The binding site on this DUF4375 domain-containing protein from Mycobacteriaceae poses a mixed chemical problem. Its helices and an adjoining loop display hydrophobic side chains, including a tryptophan, among many acidic ones. A binder has to cover the greasy patches without stranding the charges beside them.

The target sequence: MVTVVLSEQGKVITGWPDNSYGTAGERMDSRFSFLGTAHVELLNEILARRSPPLLERVRQADVISPSDAEEITTVISDEVIDNLDDDWEPTDYGQAVSAVLAQFNAARVNEWP

The starting design, a 75-residue minibinder: SKKIEELFEFFGKRFIKAIEKRLKKNKKVNLDKASEEFVRLLEQYEPQVADDEEFEKFIKRFESKLKELKEAANA

Structure prediction before any mutation:
Amino acid sequence: MVTVVLSEQGKVITGWPDNSYGTAGERMDSRFSFLGTAHVELLNEILARRSPPLLERVRQADVISPSDAEEITTVISDEVIDNLDDDWEPTDYGQAVSAVLAQFNAARVNEWP
Amino acid sequence: SKKIEELFEFFGKRFIKAIEKRLKKNKKVNLDKASEEFVRLLEQYEPQVADDEEFEKFIKRFESKLKELKEAANA
């Protein structure tokens, strides 16, 4: 006894569980709260130095867009590349930046696989 | 695999610049270590990049570019 009822009258449209939209709902917020506090501080410092316009654009929204997230990832990557020692291993600072990159990029890949 | 080509273009260009800076400062450049770190960064950015069947082609192309740069700097 299943009947499809439609339209704008508060109908039940489907017989499957409703999690098609916004299941987790958690977003990559523009304040980077999905990162650890030290990572947030470091990321803000890197962006303020390397790309102030990007940081400004990101802060105009509540959630980081996919394209801005890619730009942020590339900025962090540039910082890692500039902090490799003569053996192409991260310095102590470069290790901290690499940790930020790993955590940020894990969130990015998880949000937009 | 246009995505892997874009990653190699983007990150490869940046690594080339980093290598050029080191060569300008007369630093010794370990090409094998540079390639290892490049791959590590690619895998952080795209974890499945090494599964792409063209990965070996692009990494060998990148390594050839590094050797050309080092030879030019030593000439």

Nothing here is measured: every structure and every effect on binding is a model's prediction.

The starting design contacts the target mainly through two helices. Binder F15, A18, I19, R22, K33, A34 and E37 surround target W88 in the loop, while binder F10, F11, R14, L41, Q44 and Y45 meet the target's helices. Each candidate is built from the current lead, initially this design, and compared with it.

The first candidate carries F15W and A34E. Here's the takeaway: predicted binding deteriorates sharply. In the lead, F15 rests against target I81, L84 and W88, and A34 also touches W88. The candidate cannot be placed reliably, so its contacts are unknown. Extra bulk or a new charge around the tryptophan could be responsible, and both substitutions are dropped.

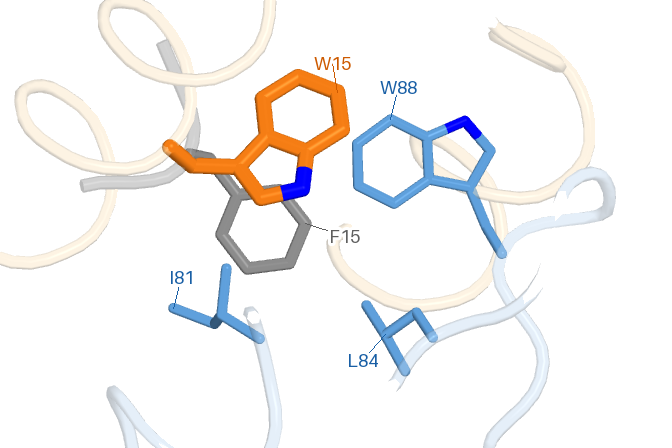
F15W overlaid on the earlier pose near target I81, L84 and W88, with the old side chain gray, the new one orange and target residues blue. In every panel, a dashed line is a polar contact in that particular model; the text follows the consensus of the predictions, so the two can differ.

Next, the binder is changed by E37D and Y45F. What follows for modelled binding is impairment. Again the docking is uncertain. Aspartate may be too short to reach target L84 and W88 as E37 does, while phenylalanine removes the hydroxyl from a ring lying against target T73. Neither is kept.

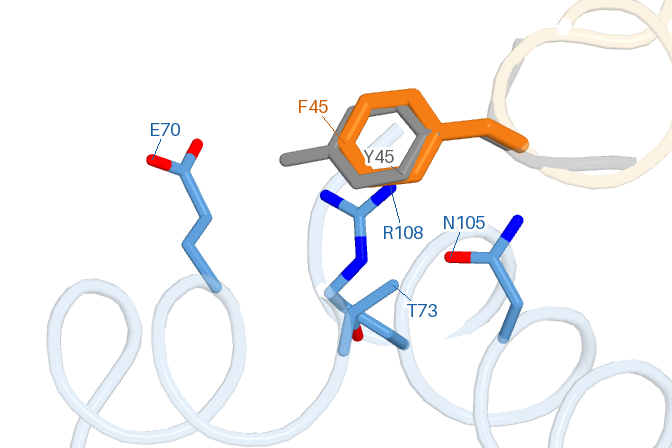
Y45F overlaid on the earlier pose, with target E70, T73, N105 and R108.

When F11R and R22I are introduced into the current lead, predicted binding declines steeply. No dependable complex emerges. F11R puts a charge where a ring meets target S77, and isoleucine cannot reproduce the hydrogen bonds from R22 to the backbone of target L84 and D85. Either could matter, and the lead stands.

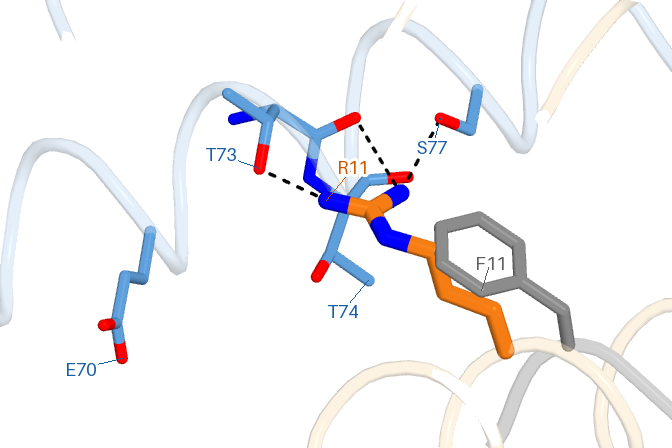
F11R beside target E70, T73, T74 and S77.

For F10Y with R14M, the takeaway is that computed binding weakens. Y10 keeps its contact with target T74 and adds a hydrogen bond to that residue's backbone. M14 lies against target D78 and I81 but gives up arginine's salt bridge to D78. Leaving that acid without a polar partner may outweigh the gains, and the pair is set aside.

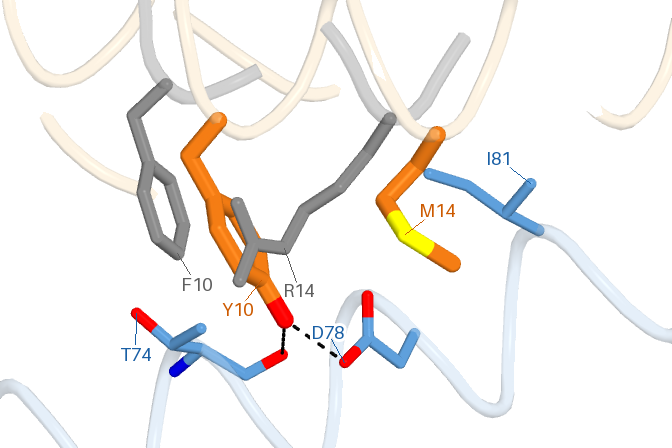
R14M and F10Y with target T74, D78 and I81.

The next candidate combines K17R and L41V, with no net effect on predicted binding. Position 17 has no lasting target contact either way. L41 sits against target V80 and I81, whereas the shorter valine only grazes target S77 and V80. Binder Q44 picks up target L101, which may compensate. The lead is unchanged.

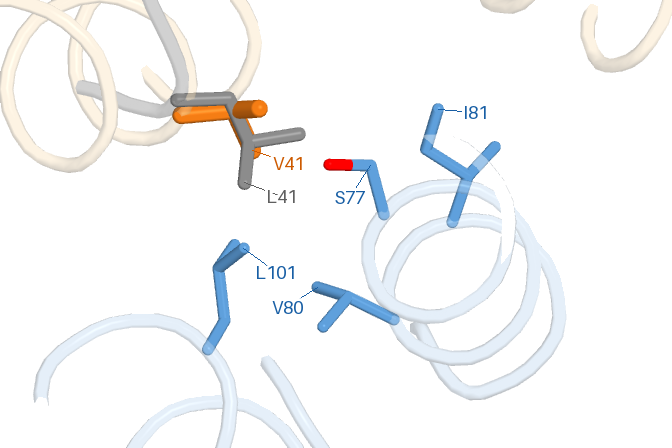
L41V with target S77, V80, I81 and L101.

When K21M and E37H go into the lead, modelled binding declines. Position 21 stays clear of the target. H37 retains target L84 and W88, reaches P90 and hydrogen-bonds to the W88 backbone, while binder L41 loses target V80. These mostly favorable changes do not explain the result, and neither substitution is retained.

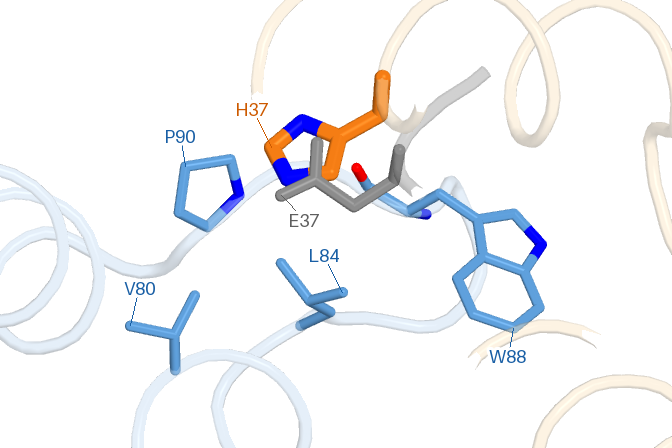
E37H with target V80, L84, W88 and P90.

Here's the takeaway for A18V with E37R: predicted binding improves. V18 touches target W88, as alanine did. R37 makes the contacts that histidine offered and adds a salt bridge to target E89. A positive charge plausibly suits this acidic loop better than glutamate, although valine may share the credit.

Elsewhere, binder K33 pairs with target D87 and binder K27 releases target D86. Binder R14 now bridges to target D82 but also approaches target R50, a like charge. This candidate becomes the current lead.

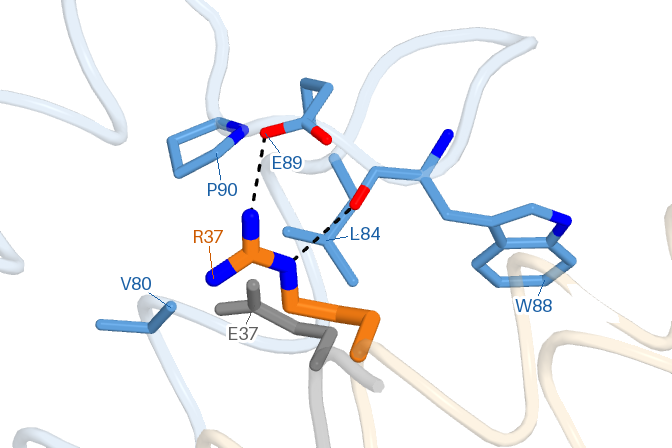
E37R with target V80, L84, W88, E89 and P90.

The binder is then changed by Q44Y and Y45Q, and computed binding is impaired. Q44 hydrogen-bonds to target S98 and N105 and touches L101, whereas Y44 meets only target A102. Q45 merely brushes target T73, losing tyrosine's packing and its hydrogen bond to target T74. Both positions lose contacts, so the cost cannot be assigned to either, and the lead stays.

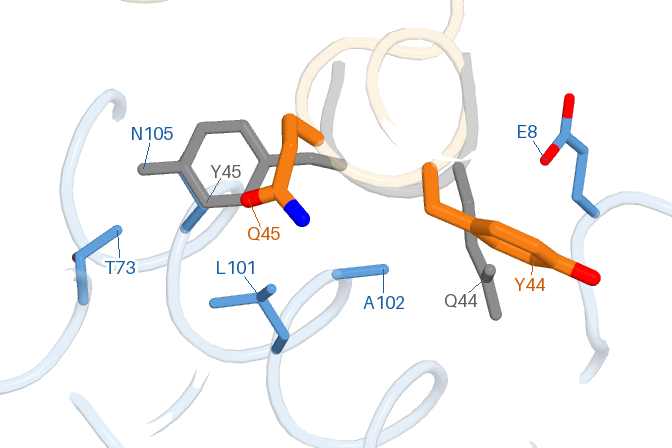
Y45Q and Q44Y, with the old binder overlaid on the new pose, near target T73, L101, A102 and N105.

When K3A and A34Q are introduced, predicted binding falls sharply. The model finds no trustworthy arrangement for the complex. K3 only skims target E70, whereas A34 lies against target W88, so crowding at position 34 is the likelier cause. Both are discarded.

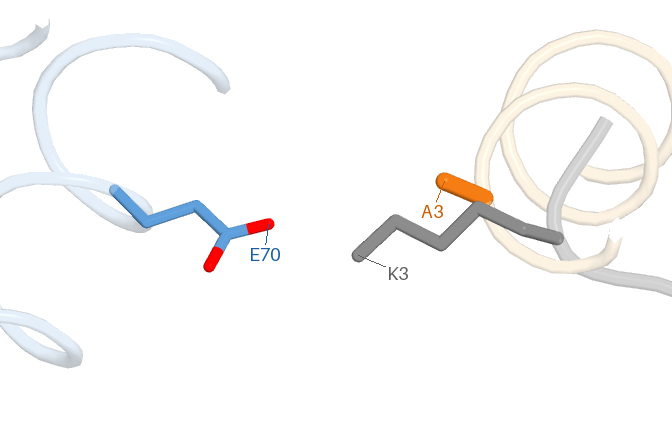
K3A overlaid on the earlier pose near target E70.

The takeaway for R22M with L41V is that modelled binding holds steady. M22 stays against target W88 but forfeits the backbone hydrogen bonds to target L84 and D85, and V41 touches target I81 as leucine does. Binder K27 regains its salt bridge to target D86, while binder R14 leaves both target D82 and R50. Those hydrogen bonds appear dispensable here, but the lead is not displaced.

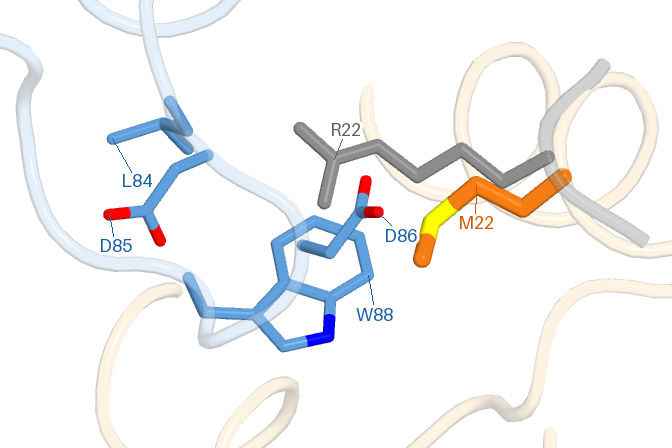
R22M with target L84, D85, D86 and W88.

Now the binder is changed by F11Y and R14H. What follows for predicted binding is enhancement. Y11 adds target T73 to the contacts with T74 and S77. H14 settles against target D78 and I81 and hydrogen-bonds to D82, without arginine's close approach to target R50. Histidine may succeed by offering both packing and a polar partner, where methionine offered only packing, though neither substitution is tested alone.

Binder V18 also gains target I81, while binder F10 and Y45 loosen their hold on target T74. Both substitutions are carried forward.

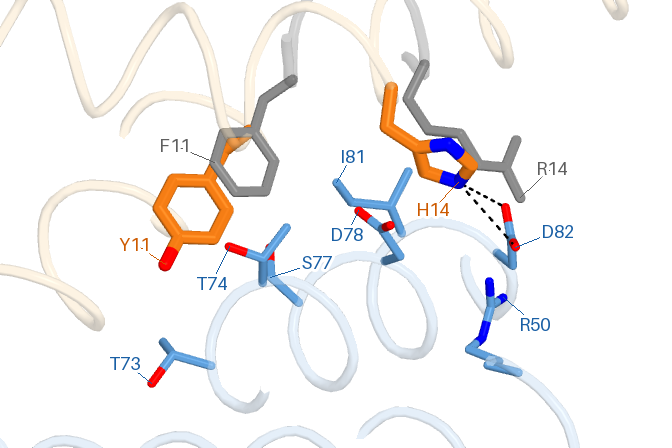
F11Y and R14H with target R50, T73, T74, S77, D78, I81 and D82.

When V18I and L41V enter this lead, computed binding declines. I18 still meets target I81 and W88, and V41 still meets I81, but binder H14 loses its contact with I81. Since L41V appeared in neutral candidates on earlier leads, the larger isoleucine is the more likely culprit, perhaps by nudging H14. The pair is rejected.

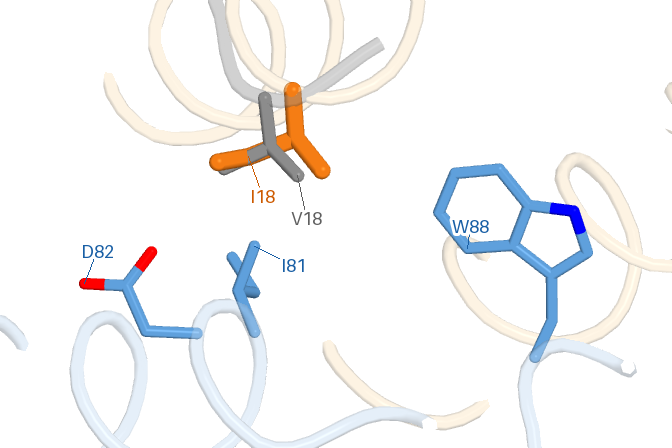
V18I with target I81, D82 and W88.

For K33E with L41Y, the takeaway is a large drop in predicted binding. E33 replaces a salt bridge to target D87 with acid facing acid. Y41 shifts from target I81 to V80, and binder R37, Q44 and Y45 lose contacts with target L84, S98 and T73, respectively. Repulsion and bulk may both contribute, and the lead holds.

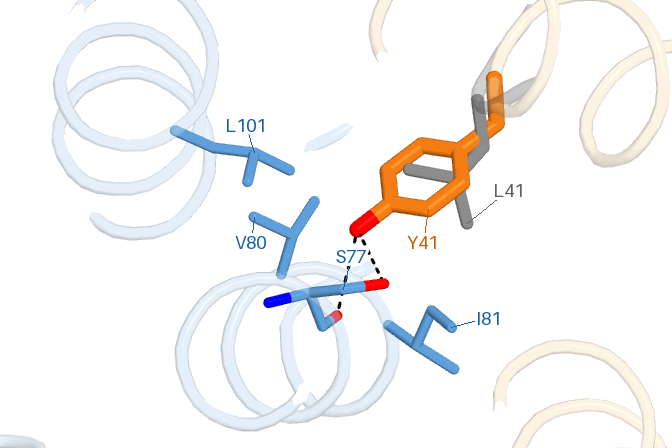
L41Y with target S77, V80, I81 and L101.

The next candidate brings K2R and Y45Q, and modelled binding is enhanced. Position 2 makes no persistent contact before or after. Q45 gives up tyrosine's packing against target T73, N105 and R108, but hydrogen-bonds to target S77, touches L101 and uses its backbone to bond with R108 as well as N105. Binder E46 gains a salt bridge to target R108.

The slimmer polar side chain probably lets this helix end seat better. Y45Q made none of these bonds alongside Q44Y on an earlier lead, so its value seems to depend on its neighbors. This candidate takes over as the current lead.

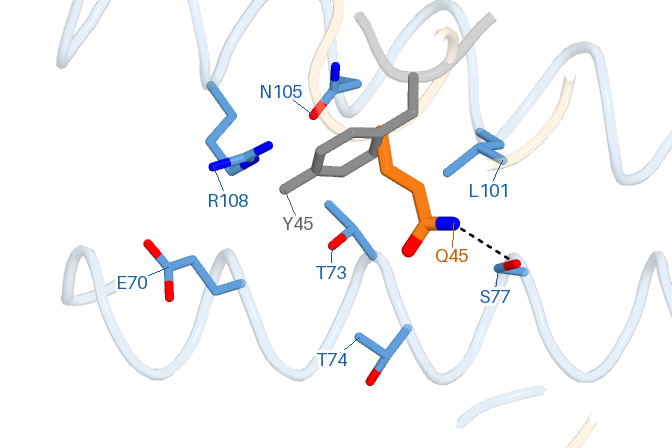
Y45Q with target T73, S77, L101, N105 and R108.

When R22L and R37F are introduced, predicted binding declines severely. The pose is too uncertain to read. Neither new side chain can hydrogen-bond to the target loop, and phenylalanine cannot pair with target E89. Methionine was tolerated at position 22, which points toward the loss of R37, although branched leucine may also fit poorly. Neither is adopted.

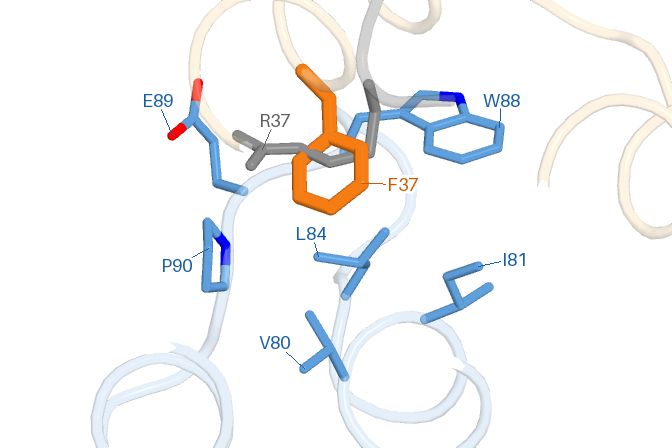
R37F with target L84, W88, E89 and P90.

Here's the takeaway for F10Y with L41Y: computed binding deteriorates greatly. F10 lies against target E70 and T74, while Y10 only grazes target T74 and D78. Y41 adds target S77 and L101 to V80 and I81, but binder Q44 loses L101 and binder Q45 loses its bond to S77. The ring seems to displace its neighbors, so its broader contact need not mean a better fit. The lead remains.

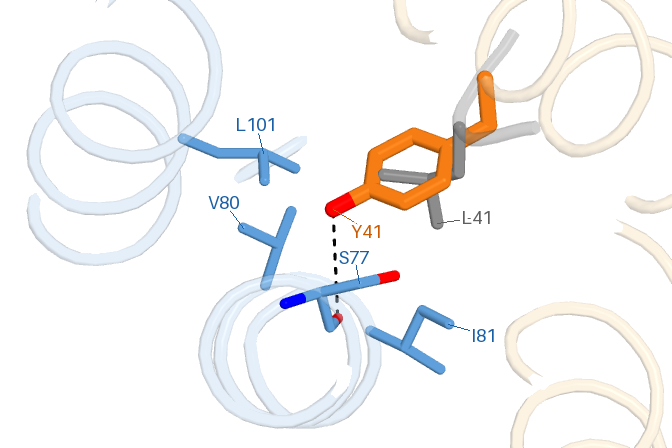
L41Y among target S77, V80, I81 and L101.

The binder is changed by A34V and Q44Y, and what follows is a major impairment of predicted binding. V34 still touches target W88, but binder N30 loses its hydrogen bond to that residue, suggesting that even valine crowds the loop. Y44 hardly reaches target S98 and abandons glutamine's contacts with L101 and N105. Both are dropped.

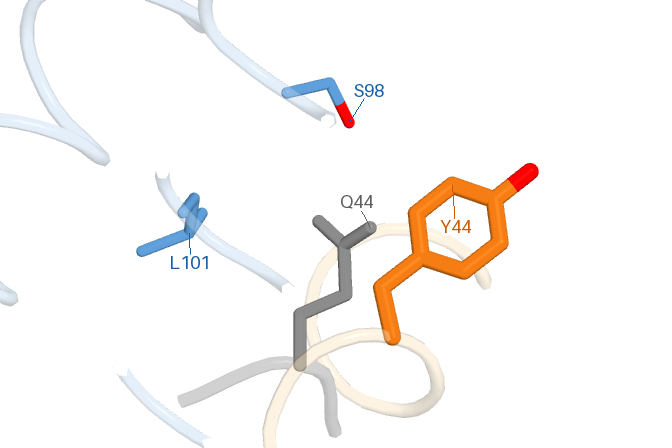
Q44Y with target S98 and L101.

The best design overall carries K2R, F11Y, R14H, A18V, E37R and Y45Q. It is predicted to bind far better than the starting design, and its interface is modelled with confidence.

Its sequence: SRKIEELFEFYGKHFIKVIEKRLKKNKKVNLDKASERFVRLLEQQEPQVADDEEFEKFIKRFESKLKELKEAANA

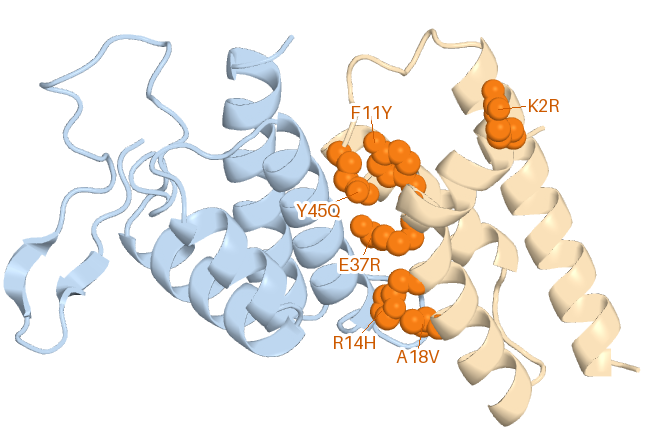
The final complex, with the target pale blue, the binder pale orange and side chains that differ from the start as orange spheres.

The predictions favor a snug hydrophobic cradle for target I81, L84 and W88, built from binder F15, V18, I19, V29 and A34, with arginine or methionine at position 22. Beside it, they favor positive charges: binder K33 for target D87 and binder R37 for target E89.

Along the target's helices, the preferred binder has F10 against target T74, a compact polar ring at 14 for target D78, I81 and D82, and leucine or perhaps valine at 41 near target V80 and I81. Glutamines at 44 and 45 supply hydrogen bonds to target S77, S98, N105 and R108. Binder Y11 is carried along but is not among the final model's main contacts.

Because substitutions come in pairs, the warnings are inferences. The predictions disfavor anything larger than alanine at binder position 34, tyrosine at 10, 41 or 44, and acids facing the target's acidic loop. Added contacts appear to help only when neighboring residues keep their fit.